A binder for this site on a LuxR C-terminal-related transcriptional regulator from Sphingobacterium has to cover the aromatic and aliphatic side chains of a β-sheet while accommodating the polar and charged groups among them. We start from a helical minibinder of 87 residues. All structures and outcomes here are computed, so the effects on binding, however reasonable, remain unmeasured predictions.

Target: MQKKFTFKSKKNYKTADKKEESLKSCGSYYLIYDYNSGTISYAHPAFWKITGYDPQIFDIQTLREIIHPDDMEYIIKCEEKDITFKNKLSENQLFNYIFSYSYRIKTASDTYITVRQNSQVLELNPHGEISRCYVSHQLIEEFRTRSEDDYRIYDKAHGSFIEPNTPLKLTKREMEILQLIKEGYNSAEIAEKLCTSKYTIDTHRKNILNKTNSANFIDLIRKLNLYK

Starting binder: MSLEERLKAKIDFIERVLKVLAKIFLENGFSREELKEDLEDFFEFFLDENKNSENFPEFKQVLEDAFREEKKEVLKEFERERRRRRR

Modelled complex:
């Protein structure tokens, strides 16, 4: 196991113990992720007190391994929304946003805690790619249900939250169908345009609603208009 | 990337970290002295991380000066905001 962090001297141990106690009482800690190496280049000492994990052996892969299995699909969706949103931004704009969502992680004592993750870009590499992010976890009350989507983007320049685009798990065919729905065509008209059966189109429409977690197409179109 | 661009990127990174830490400490009700200690611990770590980097001897003093100036500004703004929130 490679040592990833050292907080150095005897003096630092005393300071770290004090900080760990203070942040533990507030239920938060932070990390700096290094995406080039897949490591956590800095971990606040409260991380150890709250989670029970030794920062010397903790990395980004380890974080993914302790995520509650029932939360993984949601986290992947959130990560896809992050990527989609960030790809629309200039390099200067990348630093202006905080990305937020909640999930459960397993502590070293095999209990689960629920954390709100807030992340923001800190550094780009020479090629303009994101190299480091600030990531904080704030302990929150356990979810009543997983079905609630709490993904948010905070725009620091305007001081307001924005709603992200619908997750882009749609196939090329599904995106074609969605575009025709937005133009006002019904299933029979779409089937004719795409040279397929109405039954096939209705199946794709059902899959689109499932993938976007939408109750119906009125709900989906409302969401899409908010994300324009 | 030029030497100047690489140095600017390191300074910008330091400044962004310090600003983010100040906000977190403010939101959690920590004192100015607690924040100051954490900023200094971070910078000591940052210098150690970079000690073997190309041109580090030339950069070190500039990075120390940039940290000192940004720490001063961040702590000043932290205390101003902390007093405002106590009202």

## Design 1: R16E and F45G

The binder's R16, in its first helix, lies against target F95 and L122 and hydrogen-bonds to the L122 backbone. F45, in its second helix, touches target F5, K8, S41 and Y42. Changing both is predicted to be damaging, and no reliable binding mode emerges. Either the charge reversal or the lost ring could be responsible.

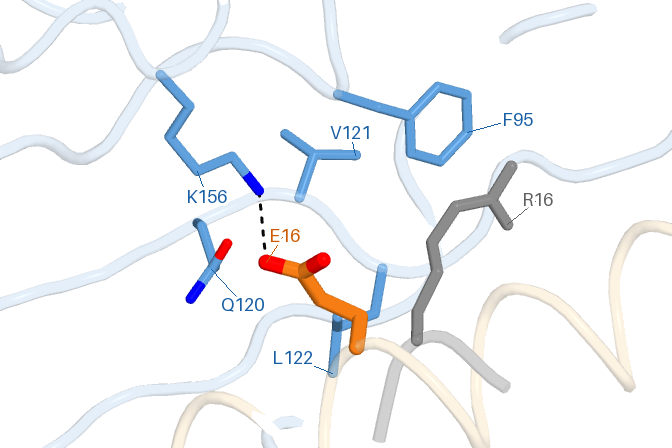
R16E near target F95 and L122, with the old side chain gray, the new one orange and target residues blue. In every panel, a dashed line is a polar contact in that particular model; the text goes by what most predictions agree on, which may be fewer bonds.

## Design 2: F45S

Serine alone replaces the ring that meets target F5, K8, S41 and Y42. This is predicted to be tolerated, though the starting binder remains the current lead. Serine makes no lasting contact, so the ring seems dispensable, which casts suspicion on R16E in the previous pair.

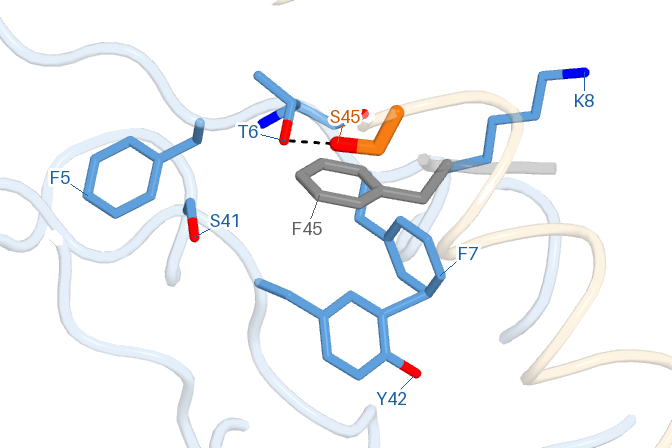
F45S beside target F5, K8, S41 and Y42.

## Design 3: V20L and D38Q

V20 rests on target Y134, while the binder's D38 forms a salt bridge with target K19 and hydrogen bonds with Y30 and H44. The modelled interface deteriorates, leaving the binder's position uncertain. Crowding by leucine and loss of the carboxylate are both possible causes.

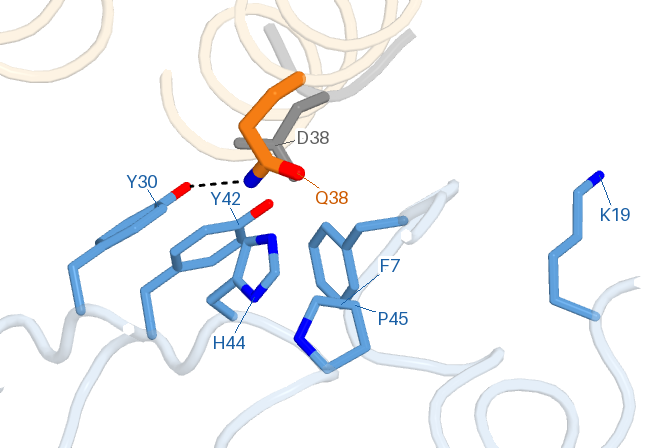
D38Q near target K19, Y30 and H44.

## Design 4: F13V and V20K

In the first helix, F13 covers target L122, E123 and R132, and V20 meets Y134. The pair is predicted to be damaging. There is no trustworthy pose to inspect, but shrinking a ring and putting charge on a nonpolar contact could each be costly.

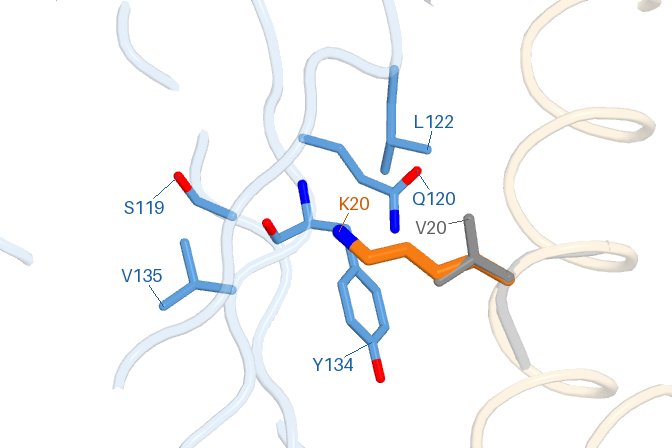
V20K overlaid on the earlier pose, near target Q120, L122 and Y134.

## Design 5: R16I

Isoleucine replaces the arginine that touches target F95 and binds the L122 backbone. With this change alone, the modelled interface deteriorates and docking becomes uncertain. A short, branched side chain with no hydrogen-bond donor probably cannot do arginine's job.

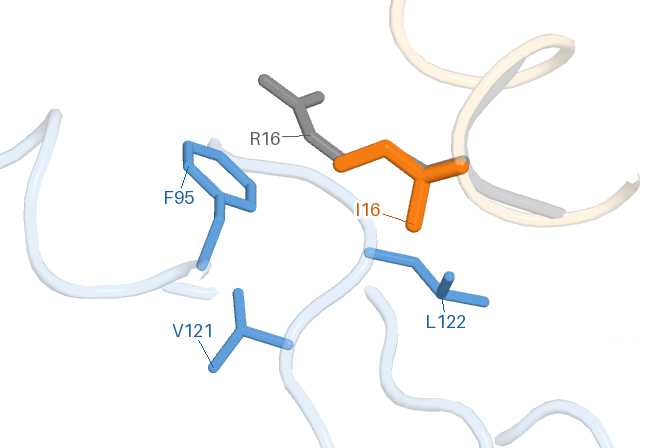
R16I overlaid on the earlier pose, beside target F95, V121 and L122.

## Design 6: F13S and E34L

These changes remove the ring over target L122, E123 and R132 and the second-helix glutamate that hydrogen-bonds to target S22. Together they are predicted to be damaging, with no convincing placement of the binder. Both small replacements for F13 have now fared poorly, though neither came alone.

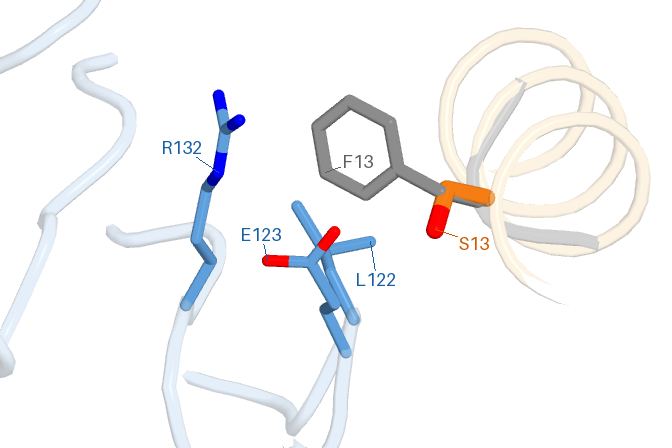
F13S overlaid on the earlier pose, near target L122, E123 and R132.

## Design 7: L21V

The first helix's L21 leans on target Y30. Shortening it is predicted to be tolerated, and the current lead stays. Valine still reaches that tyrosine, which may be enough, although binder F30 loses target S22 and binder D38 loses its salt bridge to K19.

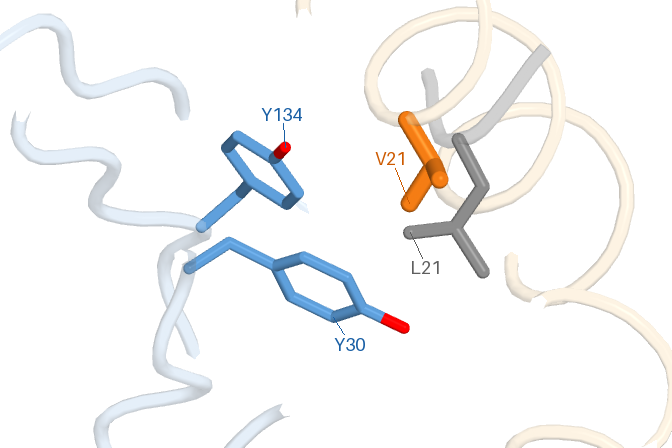
L21V beside target Y30 and Y134.

## Design 8: S31T and F45H

The binder's loop residue S31 has no persistent target contact, while F45 touches target F5, K8, S41 and Y42. The modelled interface improves, and this becomes the current lead. Threonine also stays clear of the target, histidine keeps only Y42, and the same S22 and K19 contacts lapse as with L21V. The contacts do not explain the gain, and neither change can claim it alone.

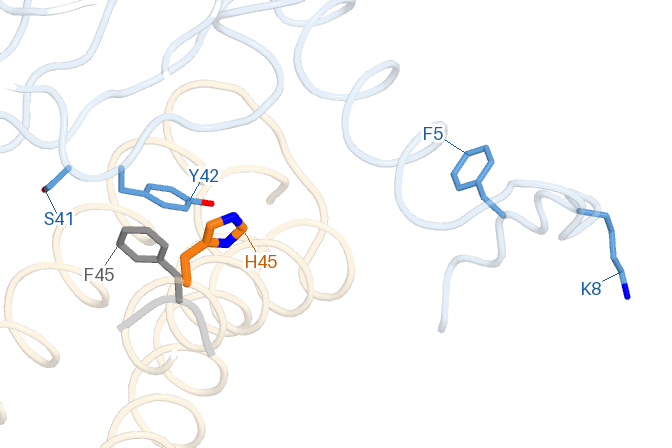
F45H near target F5, K8, S41 and Y42.

## Design 9: R16F and D38E

R16 still engages target F95 and L122, and D38 hydrogen-bonds to target Y30 and H44. Replacing both is predicted to be severely damaging. No dependable pose remains; phenylalanine cannot donate arginine's hydrogen bond, and the longer acid may overshoot its partners.

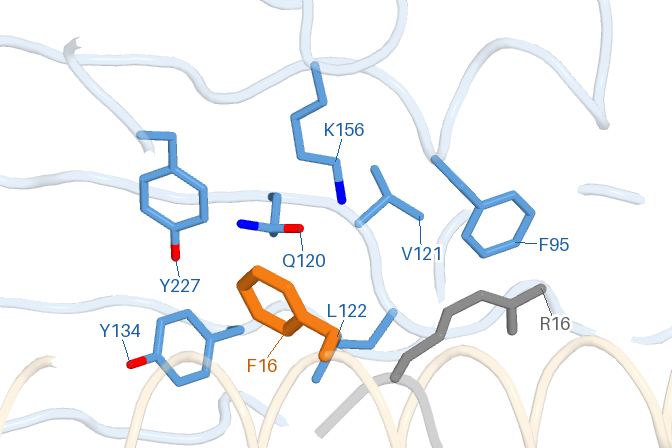
R16F near target F95, L122 and Y134.

## Design 10: F13Y

In the current lead, F13 contacts target I32, L122 and R132. Adding a hydroxyl is predicted to be advantageous, and the change is carried forward. The binder shifts, with tyrosine lying on L122, E123 and R132 and hydrogen-bonding to R132. It probably suits this mixed patch by keeping the ring while offering a polar partner.

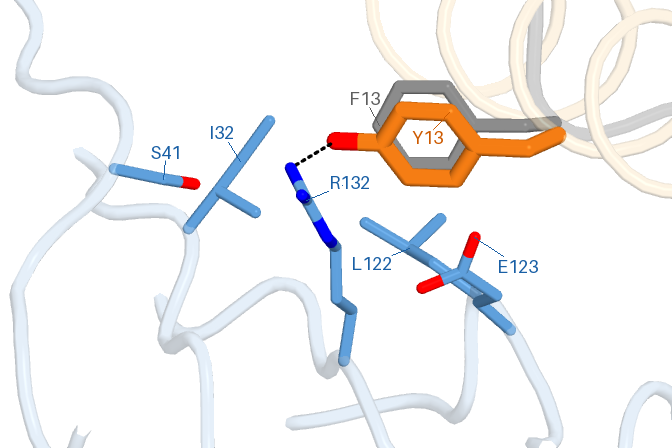
F13Y among target I32, L122, E123 and R132.

## Design 11: I24W and F46Y

I24, late in the first helix, touches only target Y134; F46, in the second, has no regular partner. The modelled interface improves greatly, making this the current lead. Tryptophan spreads across target C26, S28, Y29, Y30 and H44 and hydrogen-bonds to S28, while binder Y46 remains unengaged.

As the pose shifts, binder F30 reaches target C26, and binder E34 and F42 gain hydrogen bonds to target S22 and Y42, respectively. Binder H45 loses one to the target's S41 backbone. The broad indole, with its NH donor, is the likelier source of the gain, though it is not tested separately.

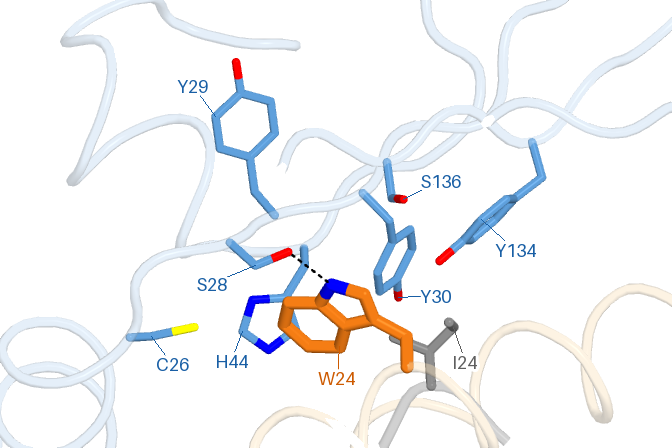
I24W near target C26, S28, Y29, Y30, H44 and Y134.

## Design 12: L21I

Leucine against target Y30 becomes its β-branched isomer. The modelled interface is about as good as before, so the change is not kept. Isoleucine holds that contact, suggesting the exact aliphatic shape matters little. Binder H45 regains its bond to target S41 as E34 loses S22.

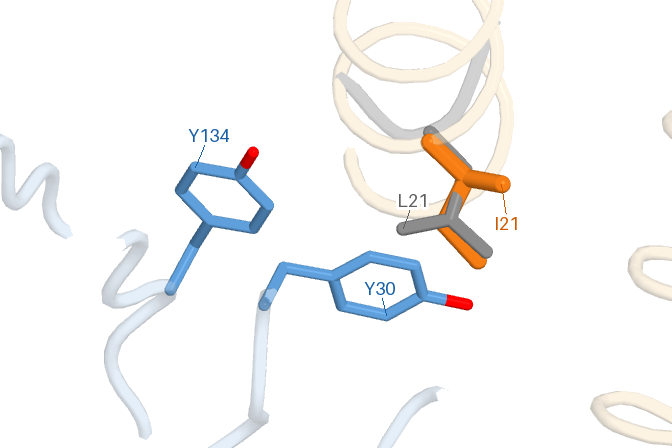
L21I beside target Y30 and Y134.

## Design 13: L21I and F30Y

The change at target Y30 returns alongside one to the binder's own F30, a loop residue on target S22 and C26. Both together are predicted to be tolerated, without displacing the current lead. Isoleucine keeps its partner and the new tyrosine moves to target L23. The S41 bond again replaces the S22 bond, and binder V20 loses target Q120.

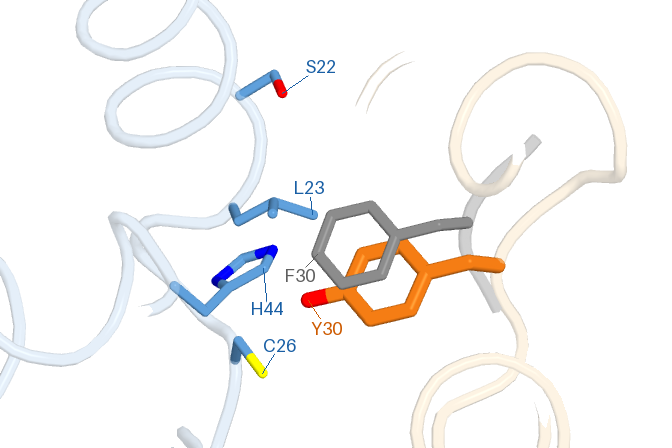
F30Y near target S22, L23 and C26.

## Design 14: F42W and P57K

The binder's F42 packs against target I32 and Y42, with a backbone hydrogen bond to the latter; P57, in the third helix, has no stable target contact. The modelled interface holds level, and neither change is adopted. Tryptophan keeps Y42 but loses I32, and lysine finds no partner. Binder V17, V20 and E34 lose target L122, Q120 and S22, respectively, at no evident cost.

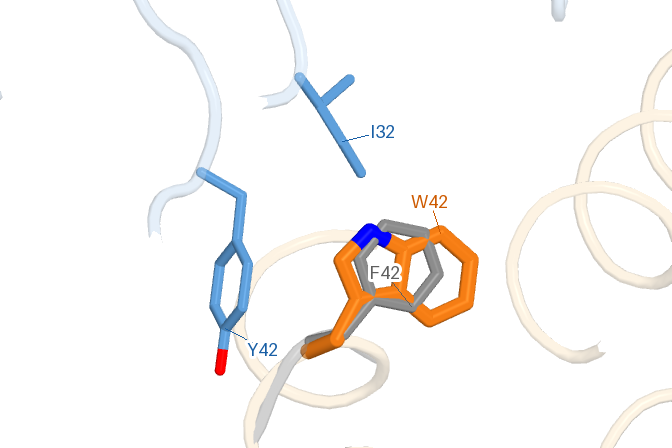
F42W beside target I32 and Y42.

## Design 15: F30Y

Now the loop ring on target S22 and C26 gains a hydroxyl by itself. The change is predicted to be tolerated but brings no advantage. The pose shifts, tyrosine meets target K24 and H44, and binder W24 loses target C26, among other small rearrangements. Such varied partners suggest a loosely constrained position.

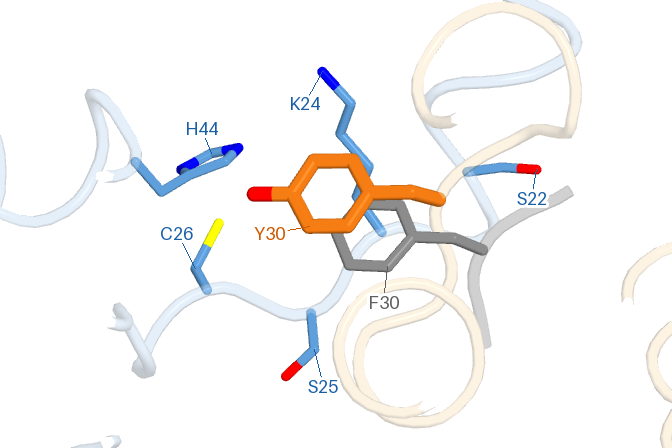
F30Y near target S22, K24, C26 and H44.

## Design 16: F42W

Tryptophan alone replaces the ring on target I32 and Y42. The modelled interface neither improves nor deteriorates, and the current lead stands. Again the Y42 contacts survive, while I32 is lost and binder V17 leaves target L122. The larger ring apparently fits without adding useful packing.

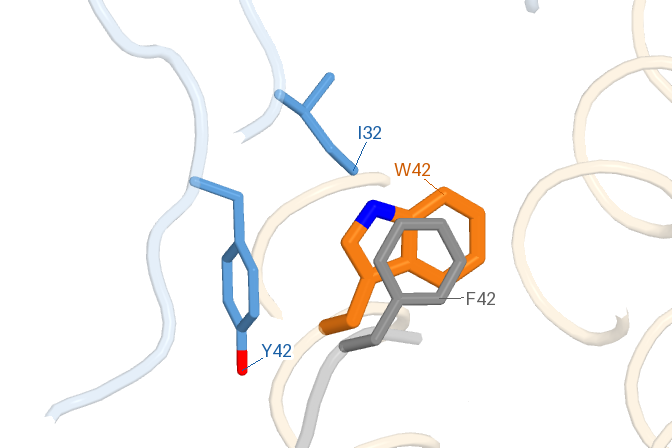
F42W next to target I32 and Y42.

## Design 17: L21I and R68E

L21, on target Y30, changes together with R68, a third-helix residue without a consistent target partner. The combination is predicted to be tolerated and is not carried forward. Isoleucine retains the tyrosine, and binder H45 bonds to target S41. Glutamate also makes no steady contact, probably why the charge reversal matters little.

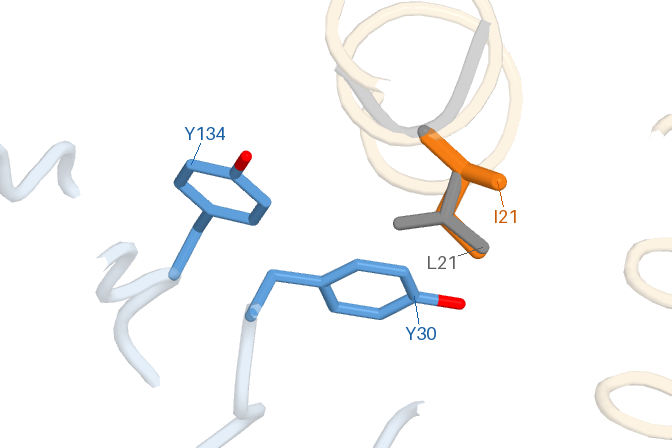
L21I near target Y30 and Y134.

## Design 18: R16H and W24K

R16 holds target F95 and L122, and W24 covers the patch around target S28 and Y30. The modelled interface deteriorates sharply. Histidine preserves arginine's contacts, including the backbone bond. Lysine still bonds to S28 but trades the broad packing for target Y134, and binder D38 and F42 lose backbone bonds to target Y42. Losing the indole is the likelier cause, though histidine may contribute.

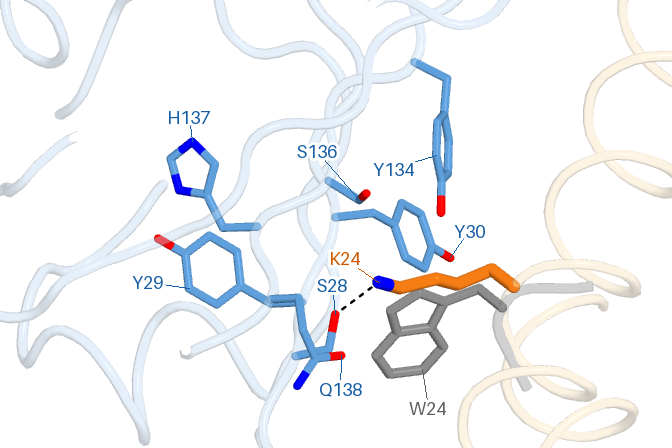
W24K near target S28, Y29, Y30 and Y134.

## What the target wants

The best design overall is design 11, which carries F13Y, I24W, S31T, F45H and F46Y. Its interface is modelled with confidence and is predicted to be far better than the starting one.

Final binder: MSLEERLKAKIDYIERVLKVLAKWFLENGFTREELKEDLEDFFEHYLDENKNSENFPEFKQVLEDAFREEKKEVLKEFERERRRRRR

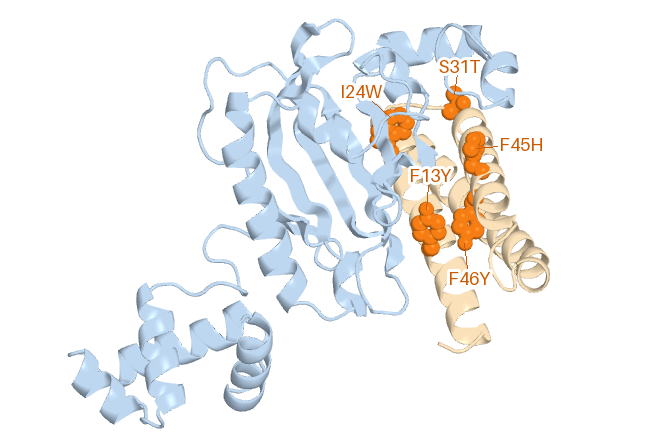
The final complex, with the target pale blue, the binder pale orange and the changed side chains as orange spheres.

The predictions favor a first helix combining broad packing with hydrogen bonds: tyrosine at 13 against target L122 and R132, arginine at 16 reaching the L122 backbone, and, from paired changes, tryptophan at 24 around target S28 and Y30. Between them, binder V17, V20 and L21 supply aliphatic contact, with some latitude at 21.

On the second helix, the favored design keeps D38 bonded to target Y30 and Y42 and an aromatic at 42, while binder E44 and E49 pair with target K11 and R132. Position 45 needs no large ring, and extra bulk at 42 or a hydroxyl at 30 brings no predicted benefit.

The predictions argue most directly against isoleucine at 16. Other replacements there, small residues at 13, lysine at 24 and changes to V20 or D38 also look best avoided, though each was tried only alongside another change.